Antibody Fv variants against a Thiocapsa Tat pathway signal sequence domain protein

The target is a Tat pathway signal sequence domain protein from Thiocapsa: MNHRNLMQALLLLSIGTFTGIGSAQEIKLELNKMEPQPETKACRAYLVFDNSAGPAIEALQLDLILFDQAGVIVRRLAVDTAPLRAAKTTVKLFDIPVLDCADIRRILINEVLECRDAEGPQTDCIERLTLSTRAETQLVK

The starting Fv, numbered sequentially along each chain, is: VH: QVQLVQSGAEVKKPGASVKVSCKAFGYTFTDSLLHWVRQAPGQGLEWVGVIYPPFGLRDYAQKFQGRVTMTRDTSISTAYMELSRLRSDDTAVYYCARLDNKKSAFDIWGQGTMVTVSS VL: DIQMTQSPSSVSASVGDRVTIACRASESIDKDLNWYQQRPGKAPQLLIYAADKLESGVPSRFSGSGSGTDFTLTINSLQPEDFATYYCQQYDSLPLTFGGGTKLEIK

Structure prediction before any mutation:
């Protein structure tokens, strides 16, 4: 057994053990659909939360900034997205009032206003969020 | 009968906070949007914001952003509006109002809550 | 923000008179306009929605008209209970905005 092969094996083991310690457990958030509600002049957003990696979330308040097609801020709102059970995918939907879905180019999660899991208040929930979209509207943090 | 019943009048000093409640009767609280509108003495109506009982989505007028918080407790069909860092020009009657979705209009109003901010 | 301008700010009239109240939006709001009546010491009450649709229980002497930027509330044959303040309100965009009000007083 030569010394180079032993050192490479130790390096690989070191990389493998580092990934398990750290920060927040991932919450996958997908913007699944933006559905016009013309009778109420609203835009219905469908959010899919995959909380399969971490603890139950008892509070998750998001500060959202909405941008139009020209990149100009047109709305700022807050939304309560909890509870999110551990090991579960949950769909949350809400109507954005008096705004056409086509006028919303991008949604920014600007801030997490409150985050609480089974261990109490948390300060790292923005880092736990992994974002994706199936709609034309972008979802970013 | 459908009605909105608000908490009683409040007298506050500048810098304090006030929390006004609005309890819904006679309809399914989570089916309708609830708006807050205020009226200073002898003045017109001013929109403060809206809360959506499903998910608690909240949207505030810019001048109140950072000072107002709207919440709800669906188990008791009650909405709340809290206004912080009060100043004398916050003296007003505060109304909650139900939006009829098909009319896009306020068809039911609470009786109003007088908030007086005196120095 | 869409500004709503009402005129006149007050009007004196007699029972039986016809009164017209104007409301102007700073930009087109199609027919996205409501009218409310507020009696002294009371909460506002819905009169007209979608510019020209009468709320249930509102007397037919009330009518609304207009589209775009210019809107009118008309009260035919005034009754004693009609002496109140009237507000227009747009719902085309947030923030929702109201006109400054028109106080209708007995002459």
């Amino acid at each position: 057994m030569n010394h180079r092969n032993l050192m490479q094996a130790l390096l690989l083991l070191s990389i493998g053990t580092f990934t398990g310690i750290g920060s927040a457990q991932e919450i996958k958030l997908e913007l699944n659909k933006m559905e016009p509600q013309p009778e109420t002049k609203a835009c219905r957003a469908y959010l899919v939360f995959d909380n399969s990696a971490g603890p139950a979330i008892e509070a998750l308040q998001l500060d959202l900034i909405l941008f139009d097609q020209a990149g100009v801020i047109v709305r700022r709102l807050a939304v309560d997205t909890a509870p999110l059970r551990a090991a579960k995918t949950t769909v949350k939907l809400f109507d954005i009032p008096v705004l056409d879905c086509a006028d919303i180019r991008r949604i920014l999660i600007n801030e997490v206003l409150e985050c609480r899991d089974a261990e109490g208040p948390q300060t790292d929930c923005i880092e736990r969020l992994t974002l994706s979209t199936r709609a034309e509207t972008q979802l970013v943090k | 009968q459908v009605q909105l019943v608000q908490s009683g009048a409040e007298v506050k000093k500048p810098g304090a906070s006030v929390k006004v409640s609005c309890k819904a009767f006679g309809y399914t609280f989570t089916d309708s949007l609830l708006h807050w509108v205020r009226q200073a003495p002898g003045q017109g109506l001013e929109w403060v914001g809206v809360i959506y009982p499903p998910f608690g989505l909240r949207d505030y007028a810019q001048k109140f952003q950072g000072r107002v918080t709207m919440t709800r407790d669906t188990s008791i069909s009650t909405a709340y509006m809290e206004l912080s860092r009060l100043r004398s020009d916050d003296t007003a009657v505060y109304y909650c109002a139900r939006l009829d979705n098909k009319k896009s209009a306020f068809d039911i109003w609470g009786q109003g809550t007088m908030v007086t901010v005196s120095s | 923000d869409i500004q709503m301008t009402q005129s006149p700010s007050s009007v004196s009239a007699s029972v039986g008179d016809r009164v017209t109240i104007a409301c102007r939006a700073s930009e087109s709001i199609d027919k996205d306009l409501n009218w409310y009546q507020q009696r002294p010491g009371k909460a506002p009450q819905l009169l007209i929605y979608a510019a020209d649709k009468l709320e249930s229980g509102v007397p037919s002497r009330f009518s609304g008209s207009g589209s775009g930027t210019d809107f009118t509330l008309t009260i035919n044959s005034l009754q004693p209970e009609d002496f109140a303040t009237y507000y227009c309100q747009q719902y085309d965009s947030l923030p929702l905005t109201f006109g400054g009000g028109t106080k209708l007083e007995i002459k």

All structures and outcomes here are computed predictions, and none has been confirmed by experiment.

The first round makes VH Asp59→Ser in CDR-H2, where the aspartate lies against target Arg75 and forms a salt bridge with it. The variant is predicted to bind far better than the start and becomes the template, the design on which further mutations are made and judged. The serine hydrogen-bonds to the backbone of target Arg76 and touches Leu77. A small, neutral hydroxyl probably suits this strand well enough to outweigh the lost charge pair.

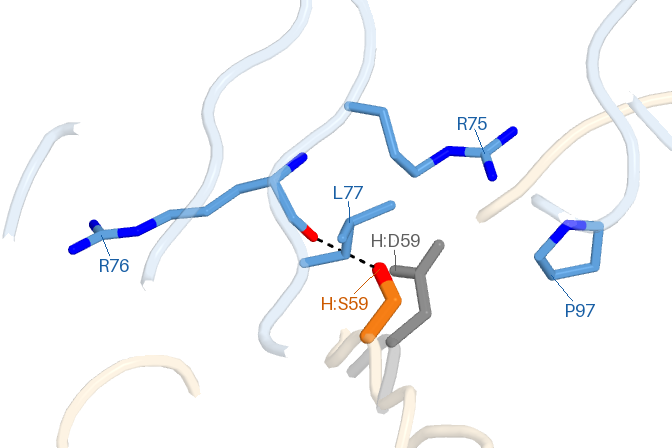
VH Asp59→Ser with target Arg75, Arg76, Leu77 and Pro97, showing the old side chain in gray, the new one in orange and the target residues in blue. Dashes in these pictures mark polar contacts in a single prediction; only those that persist from model to model count as bonds in the text.

Two residues away, VH Leu57→His replaces a side chain that rests on target Leu77, Phe94 and Pro97. It ranks far worse than the template. The complex cannot be modelled with confidence, so there are no new contacts to read, but a polar ring is plausibly a poor match for this hydrophobic patch.

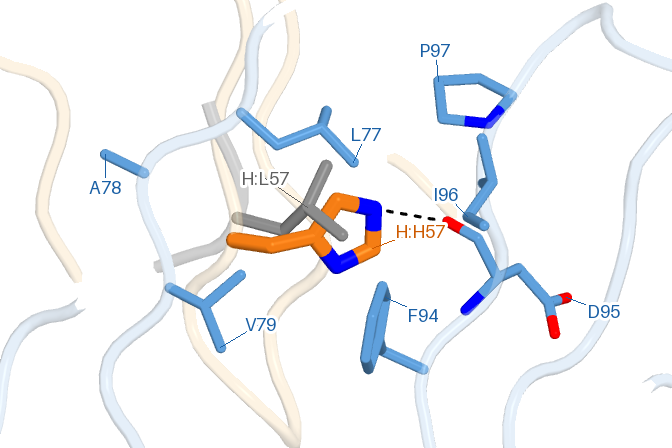
VH Leu57→His with target Leu77, Val79, Phe94 and Pro97.

Next comes VH Arg58→Met. This CDR-H2 arginine hydrogen-bonds to target Gln61, forms a salt bridge with Asp80, and meets Ala78 through both packing and a backbone hydrogen bond. The predicted effect is strongly negative, and arginine stays. Methionine keeps both Ala78 contacts, and VH Gly56 gains a backbone bond to target Asp80, but the polar side-chain interactions disappear. The guanidinium group seems to supply much of this position's value.

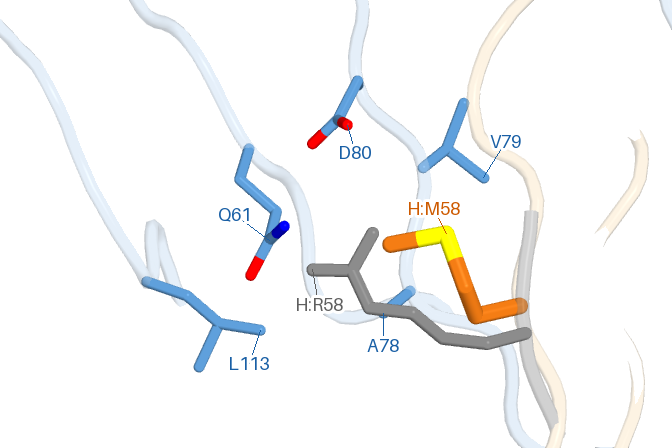
VH Arg58→Met with target Gln61, Ala78 and Asp80.

VH Gly56→Val adds a side chain where CDR-H2 only brushes target Ala78, Val79 and Asp80. The variant is predicted to bind far worse and is dropped. No reliable binding geometry emerges. Glycine may allow a backbone conformation or a close approach that valine cannot, which would make it important despite its light contact.

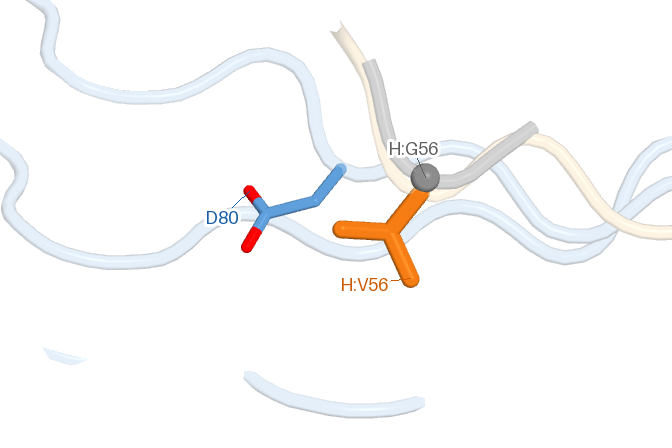
VH Gly56→Val beside target Asp80.

In CDR-L1, VL Asp32→Lys reverses the charge of a residue that forms a salt bridge with target Lys41. This ranks worse, so the template keeps its aspartate. The new lysine hardly reaches Lys41, and VL Tyr91 loses its contact with target Val98. The likely cost is the exchange of an attractive pair for two positive charges near each other.

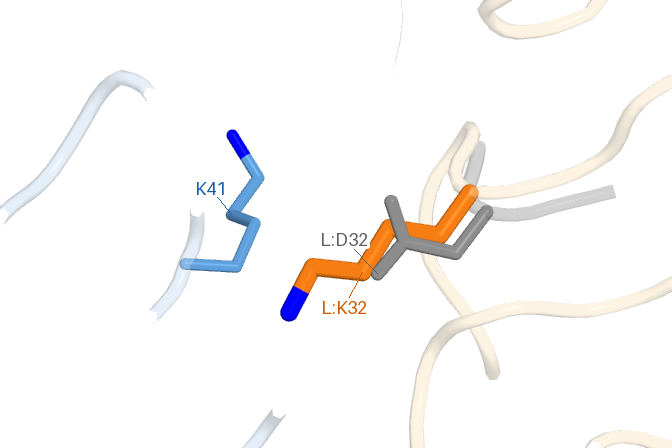
VL Asp32→Lys beside target Lys41.

Back in CDR-H2, VH Tyr52→Ile changes a residue with no consistent target contact. The predicted effect is positive, and the isoleucine joins VH Ser59 in the template. It sits against target Pro97, suggesting that a compact, branched hydrocarbon can meet the proline ring in a way the longer, flat tyrosine does not.

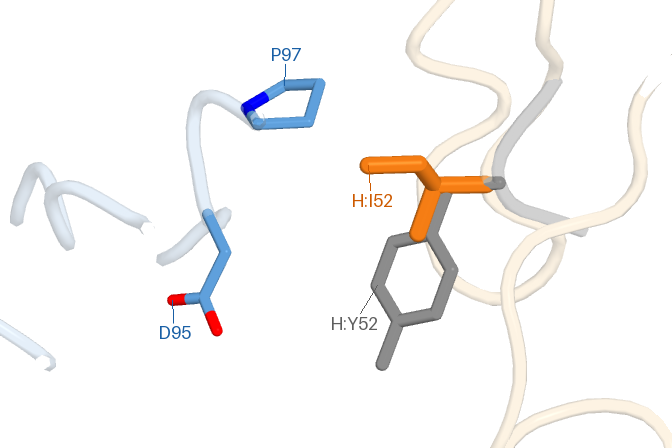
VH Tyr52→Ile with target Asp95 and Pro97.

VH Arg58→Glu puts an acid in place of the arginine that engages target Gln61, Ala78 and Asp80. The variant ranks far worse and is set aside. Its placement on the target is too uncertain to interpret. Still, glutamate cannot reproduce the salt bridge and would be expected to repel Asp80, which fits the earlier inference about the guanidinium group.

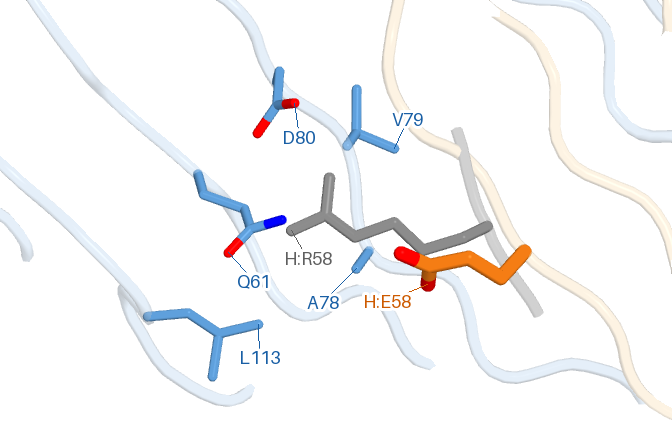
VH Arg58→Glu with target Gln61, Ala78 and Asp80.

In CDR-L3, VL Ser93→Ile enlarges a residue that just grazes target Val98. Predicted binding is far worse, and serine remains. The isoleucine makes only glancing contact with target Arg75 and Val98, while VH Arg58 loses its hydrogen bond to target Gln61. The extra bulk may shift how the Fv sits, though the local contacts do not explain so large a penalty.

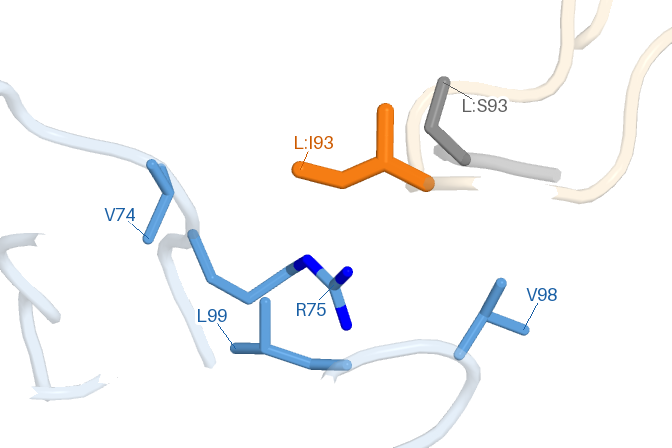
VL Ser93→Ile with target Val74, Arg75, Val98 and Leu99.

VH Phe55→Tyr adds a hydroxyl to a CDR-H2 residue whose ring lies on target Leu93 and Phe94 and whose backbone hydrogen-bonds to that of Asp80. This variant is predicted to bind better and becomes the template. Tyrosine keeps the Asp80 bond, now rests on target Val79 and Phe94, and adds a hydrogen bond to the backbone of Asp95. Elsewhere, VH Gln65 loses contact with target Arg76. The gain probably comes from giving the ring a polar anchor while preserving its hydrophobic role.

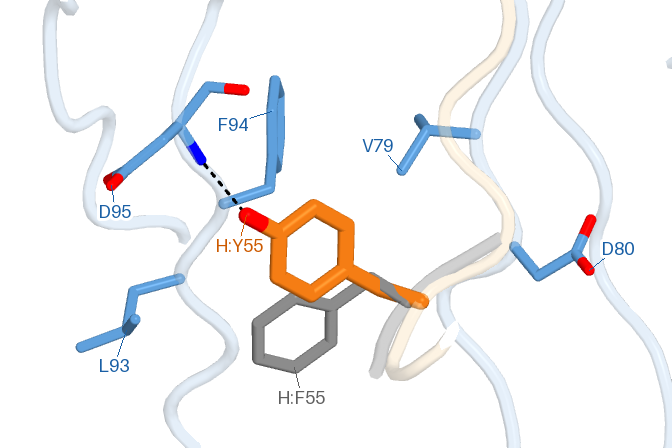
VH Phe55→Tyr with target Val79, Asp80, Leu93, Phe94 and Asp95.

VH Leu57→Val shortens the side chain that spans target Leu77, Phe94 and Pro97. It ranks worse, and leucine is retained. Valine touches target Val79 and Phe94 but misses Leu77 and Pro97. VH Tyr55 also loses its bond to target Asp95, although it picks up Leu93, and VH Gln65 regains target Arg76. Valine is apparently too short to cover the patch as leucine does.

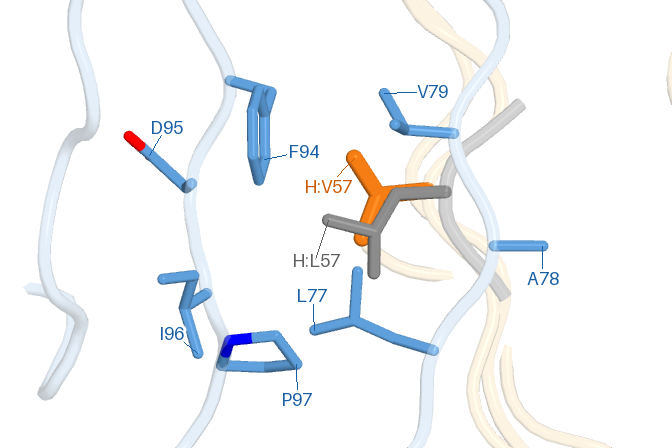
VH Leu57→Val with target Leu77, Val79, Phe94 and Pro97.

With VH Arg58→Trp, a large aromatic replaces the partner of target Gln61, Ala78 and Asp80. The predicted effect is large and negative, leaving the template unchanged. Tryptophan holds the Ala78 contacts and leans on Gln61, but makes neither the Gln61 hydrogen bond nor the salt bridge. Target Asp80 also loses its links to VH Tyr55 and framework VH Arg72, while gaining a backbone bond to VH Gly56, and VH Leu57 comes off target Pro97. The indole appears to unsettle its neighbours as well as removing the charge.

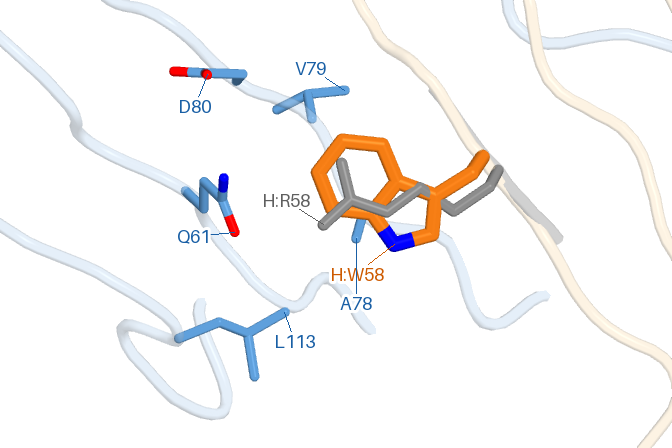
VH Arg58→Trp with target Gln61, Ala78 and Asp80.

VL Leu94→Glu introduces a charge where CDR-L3 lies against target Arg75 and Val98. The variant ranks about the same and is not carried forward. Glutamate preserves both contacts and adds a salt bridge to Arg75. VH Leu33 takes over from VH Leu57 on target Pro97, and VH Ser104 settles against target Lys41. The new ion pair may only repay the cost of taking the charges partly out of water.

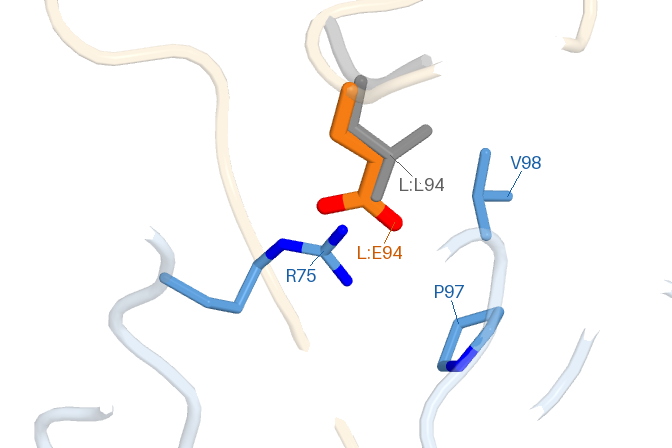
VL Leu94→Glu with target Arg75, Pro97 and Val98.

VH Leu57→Phe places an aromatic ring where leucine meets target Leu77, Phe94 and Pro97. It is predicted to bind far worse, so leucine stays. The ring contacts target Leu77, Val79, Ile96 and Pro97 but no longer Phe94, and VH Leu33 also reaches target Pro97. These contacts alone do not account for the size of the drop. As with histidine, a rigid ring may be the wrong shape here.

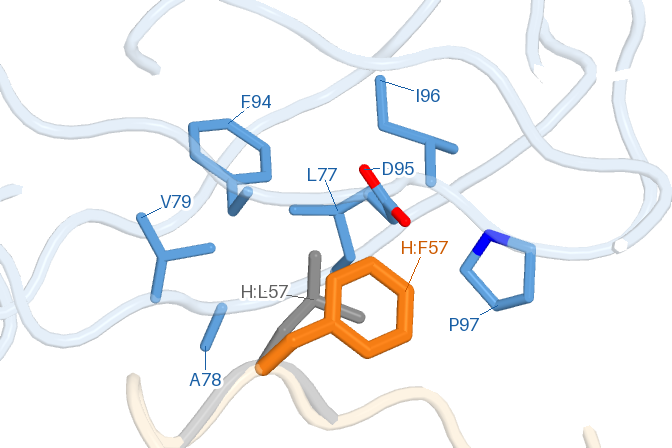
VH Leu57→Phe with target Leu77, Val79, Phe94, Ile96 and Pro97.

In CDR-H3, VH Asn101→Pro alters a residue that rests against target Thr40. The predicted effect is neutral, and the template keeps asparagine. Proline makes the same contact, which suggests that this spot needs no amide and tolerates a more constrained backbone.

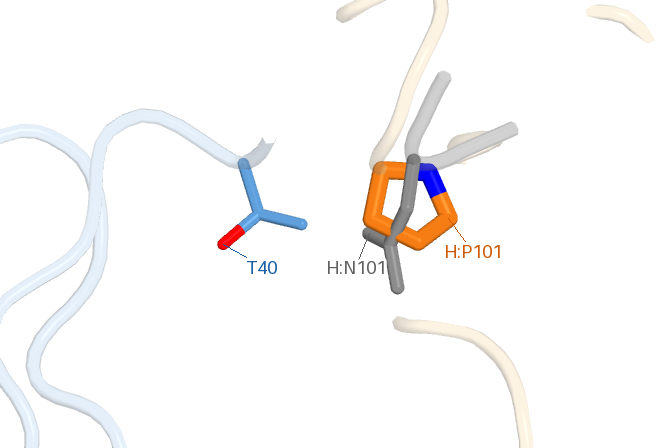
VH Asn101→Pro beside target Thr40.

Further along that loop, VH Ser104→His replaces a residue in marginal contact with target Lys41. Predicted binding is essentially unchanged, and the mutation is left out. Histidine hydrogen-bonds to the backbone of target Glu39 and lies along Thr40 and Lys41. Perhaps the cost of ordering and desolvating these groups cancels what the added contacts offer.

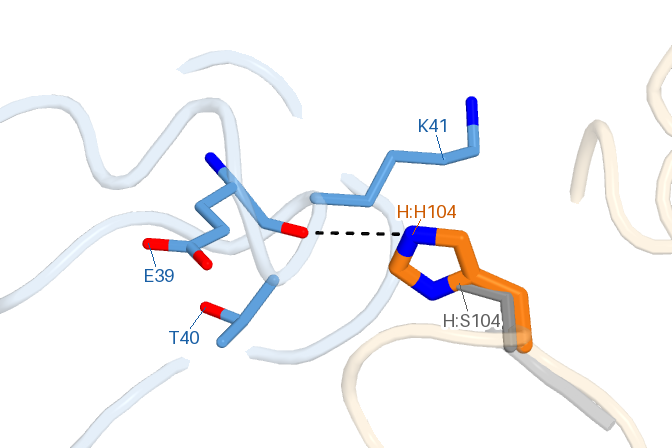
VH Ser104→His with target Glu39, Thr40 and Lys41.

VH Gly56→Tyr puts a large ring at the CDR-H2 position that skims target Ala78, Val79 and Asp80. The variant ranks far worse and is discarded. As with valine, no dependable model of the complex results. Similar penalties from such different side chains point to a need for glycine itself, whether for its flexibility or its size.

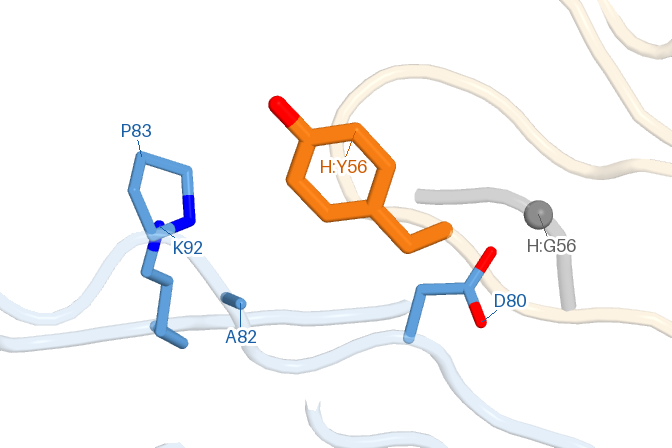
VH Gly56→Tyr with target Asp80, Ala82, Pro83 and Lys92.

VH Leu57→Met offers an unbranched side chain in place of the leucine on target Leu77, Phe94 and Pro97. The predicted effect is negative, and the template stands. Methionine keeps target Leu77 and Phe94 and reaches Asp95 and Ile96, but gives up Pro97. Taken together, the variants suggest that this site selects for leucine's shape, with valine and methionine costing less than either ring.

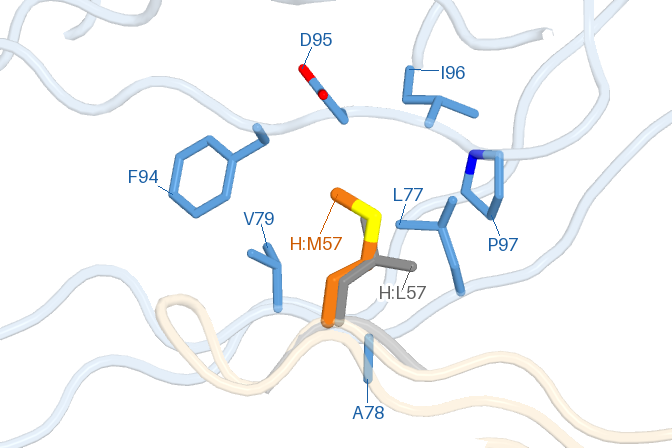
VH Leu57→Met with target Leu77, Phe94, Asp95, Ile96 and Pro97.

The best design of the series carries VH Tyr52→Ile, Phe55→Tyr and Asp59→Ser, all in CDR-H2. It is predicted to bind far better than the start, and its interface is modelled with confidence.

Its sequence is: VH: QVQLVQSGAEVKKPGASVKVSCKAFGYTFTDSLLHWVRQAPGQGLEWVGVIIPPYGLRSYAQKFQGRVTMTRDTSISTAYMELSRLRSDDTAVYYCARLDNKKSAFDIWGQGTMVTVSS VL: DIQMTQSPSSVSASVGDRVTIACRASESIDKDLNWYQQRPGKAPQLLIYAADKLESGVPSRFSGSGSGTDFTLTINSLQPEDFATYYCQQYDSLPLTFGGGTKLEIK

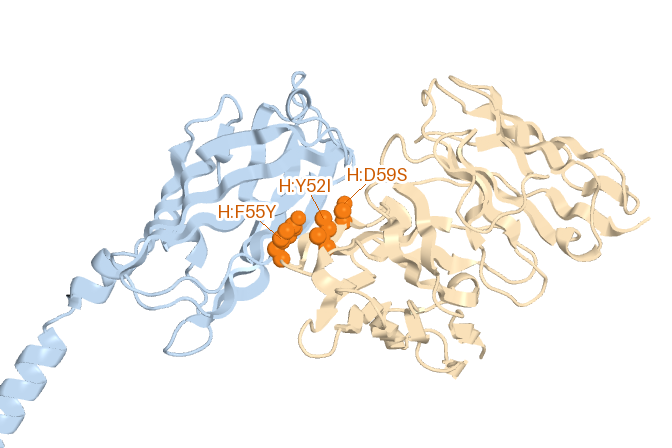
The whole final complex, with the target in pale blue, the binder in pale orange and the side chains that differ from the start as orange spheres.

Against this target, the predictions favor a CDR-H2 that lies closely along the strand from target Arg75 to Asp80 and hydrogen-bonds to its backbone. VH Ser59 supplies a small, neutral partner for the backbone of target Arg76, and VH Gly56 is best left without a side chain. VH Arg58 provides a positive charge for target Asp80 and a hydrogen bond for Gln61, while VH Arg72 also pairs with that aspartate. The neighbouring hydrophobic patch of target Leu77, Val79, Phe94 and Pro97 is best covered by VH Leu57, the compact VH Ile52, and VH Tyr55, which also bonds to the backbone of target Asp95.

Outside that loop, the predictions favor the acidic VL Asp32 opposite target Lys41 and the small VL Ser93, with VL Tyr91 and VL Leu94 resting on target Val98. VL Leu94, VH Asn101 and VH Ser104 each tolerate the one replacement tried, without benefit. The changes to avoid are a side chain at VH 56, a substitute for leucine at VH 57 (especially a ring), loss of arginine at VH 58, a positive charge at VL 32 and branched bulk at VL 93. An extra contact or salt bridge does not by itself improve predicted binding, and the gains here all come from adjusting how CDR-H2 fits the target's strands.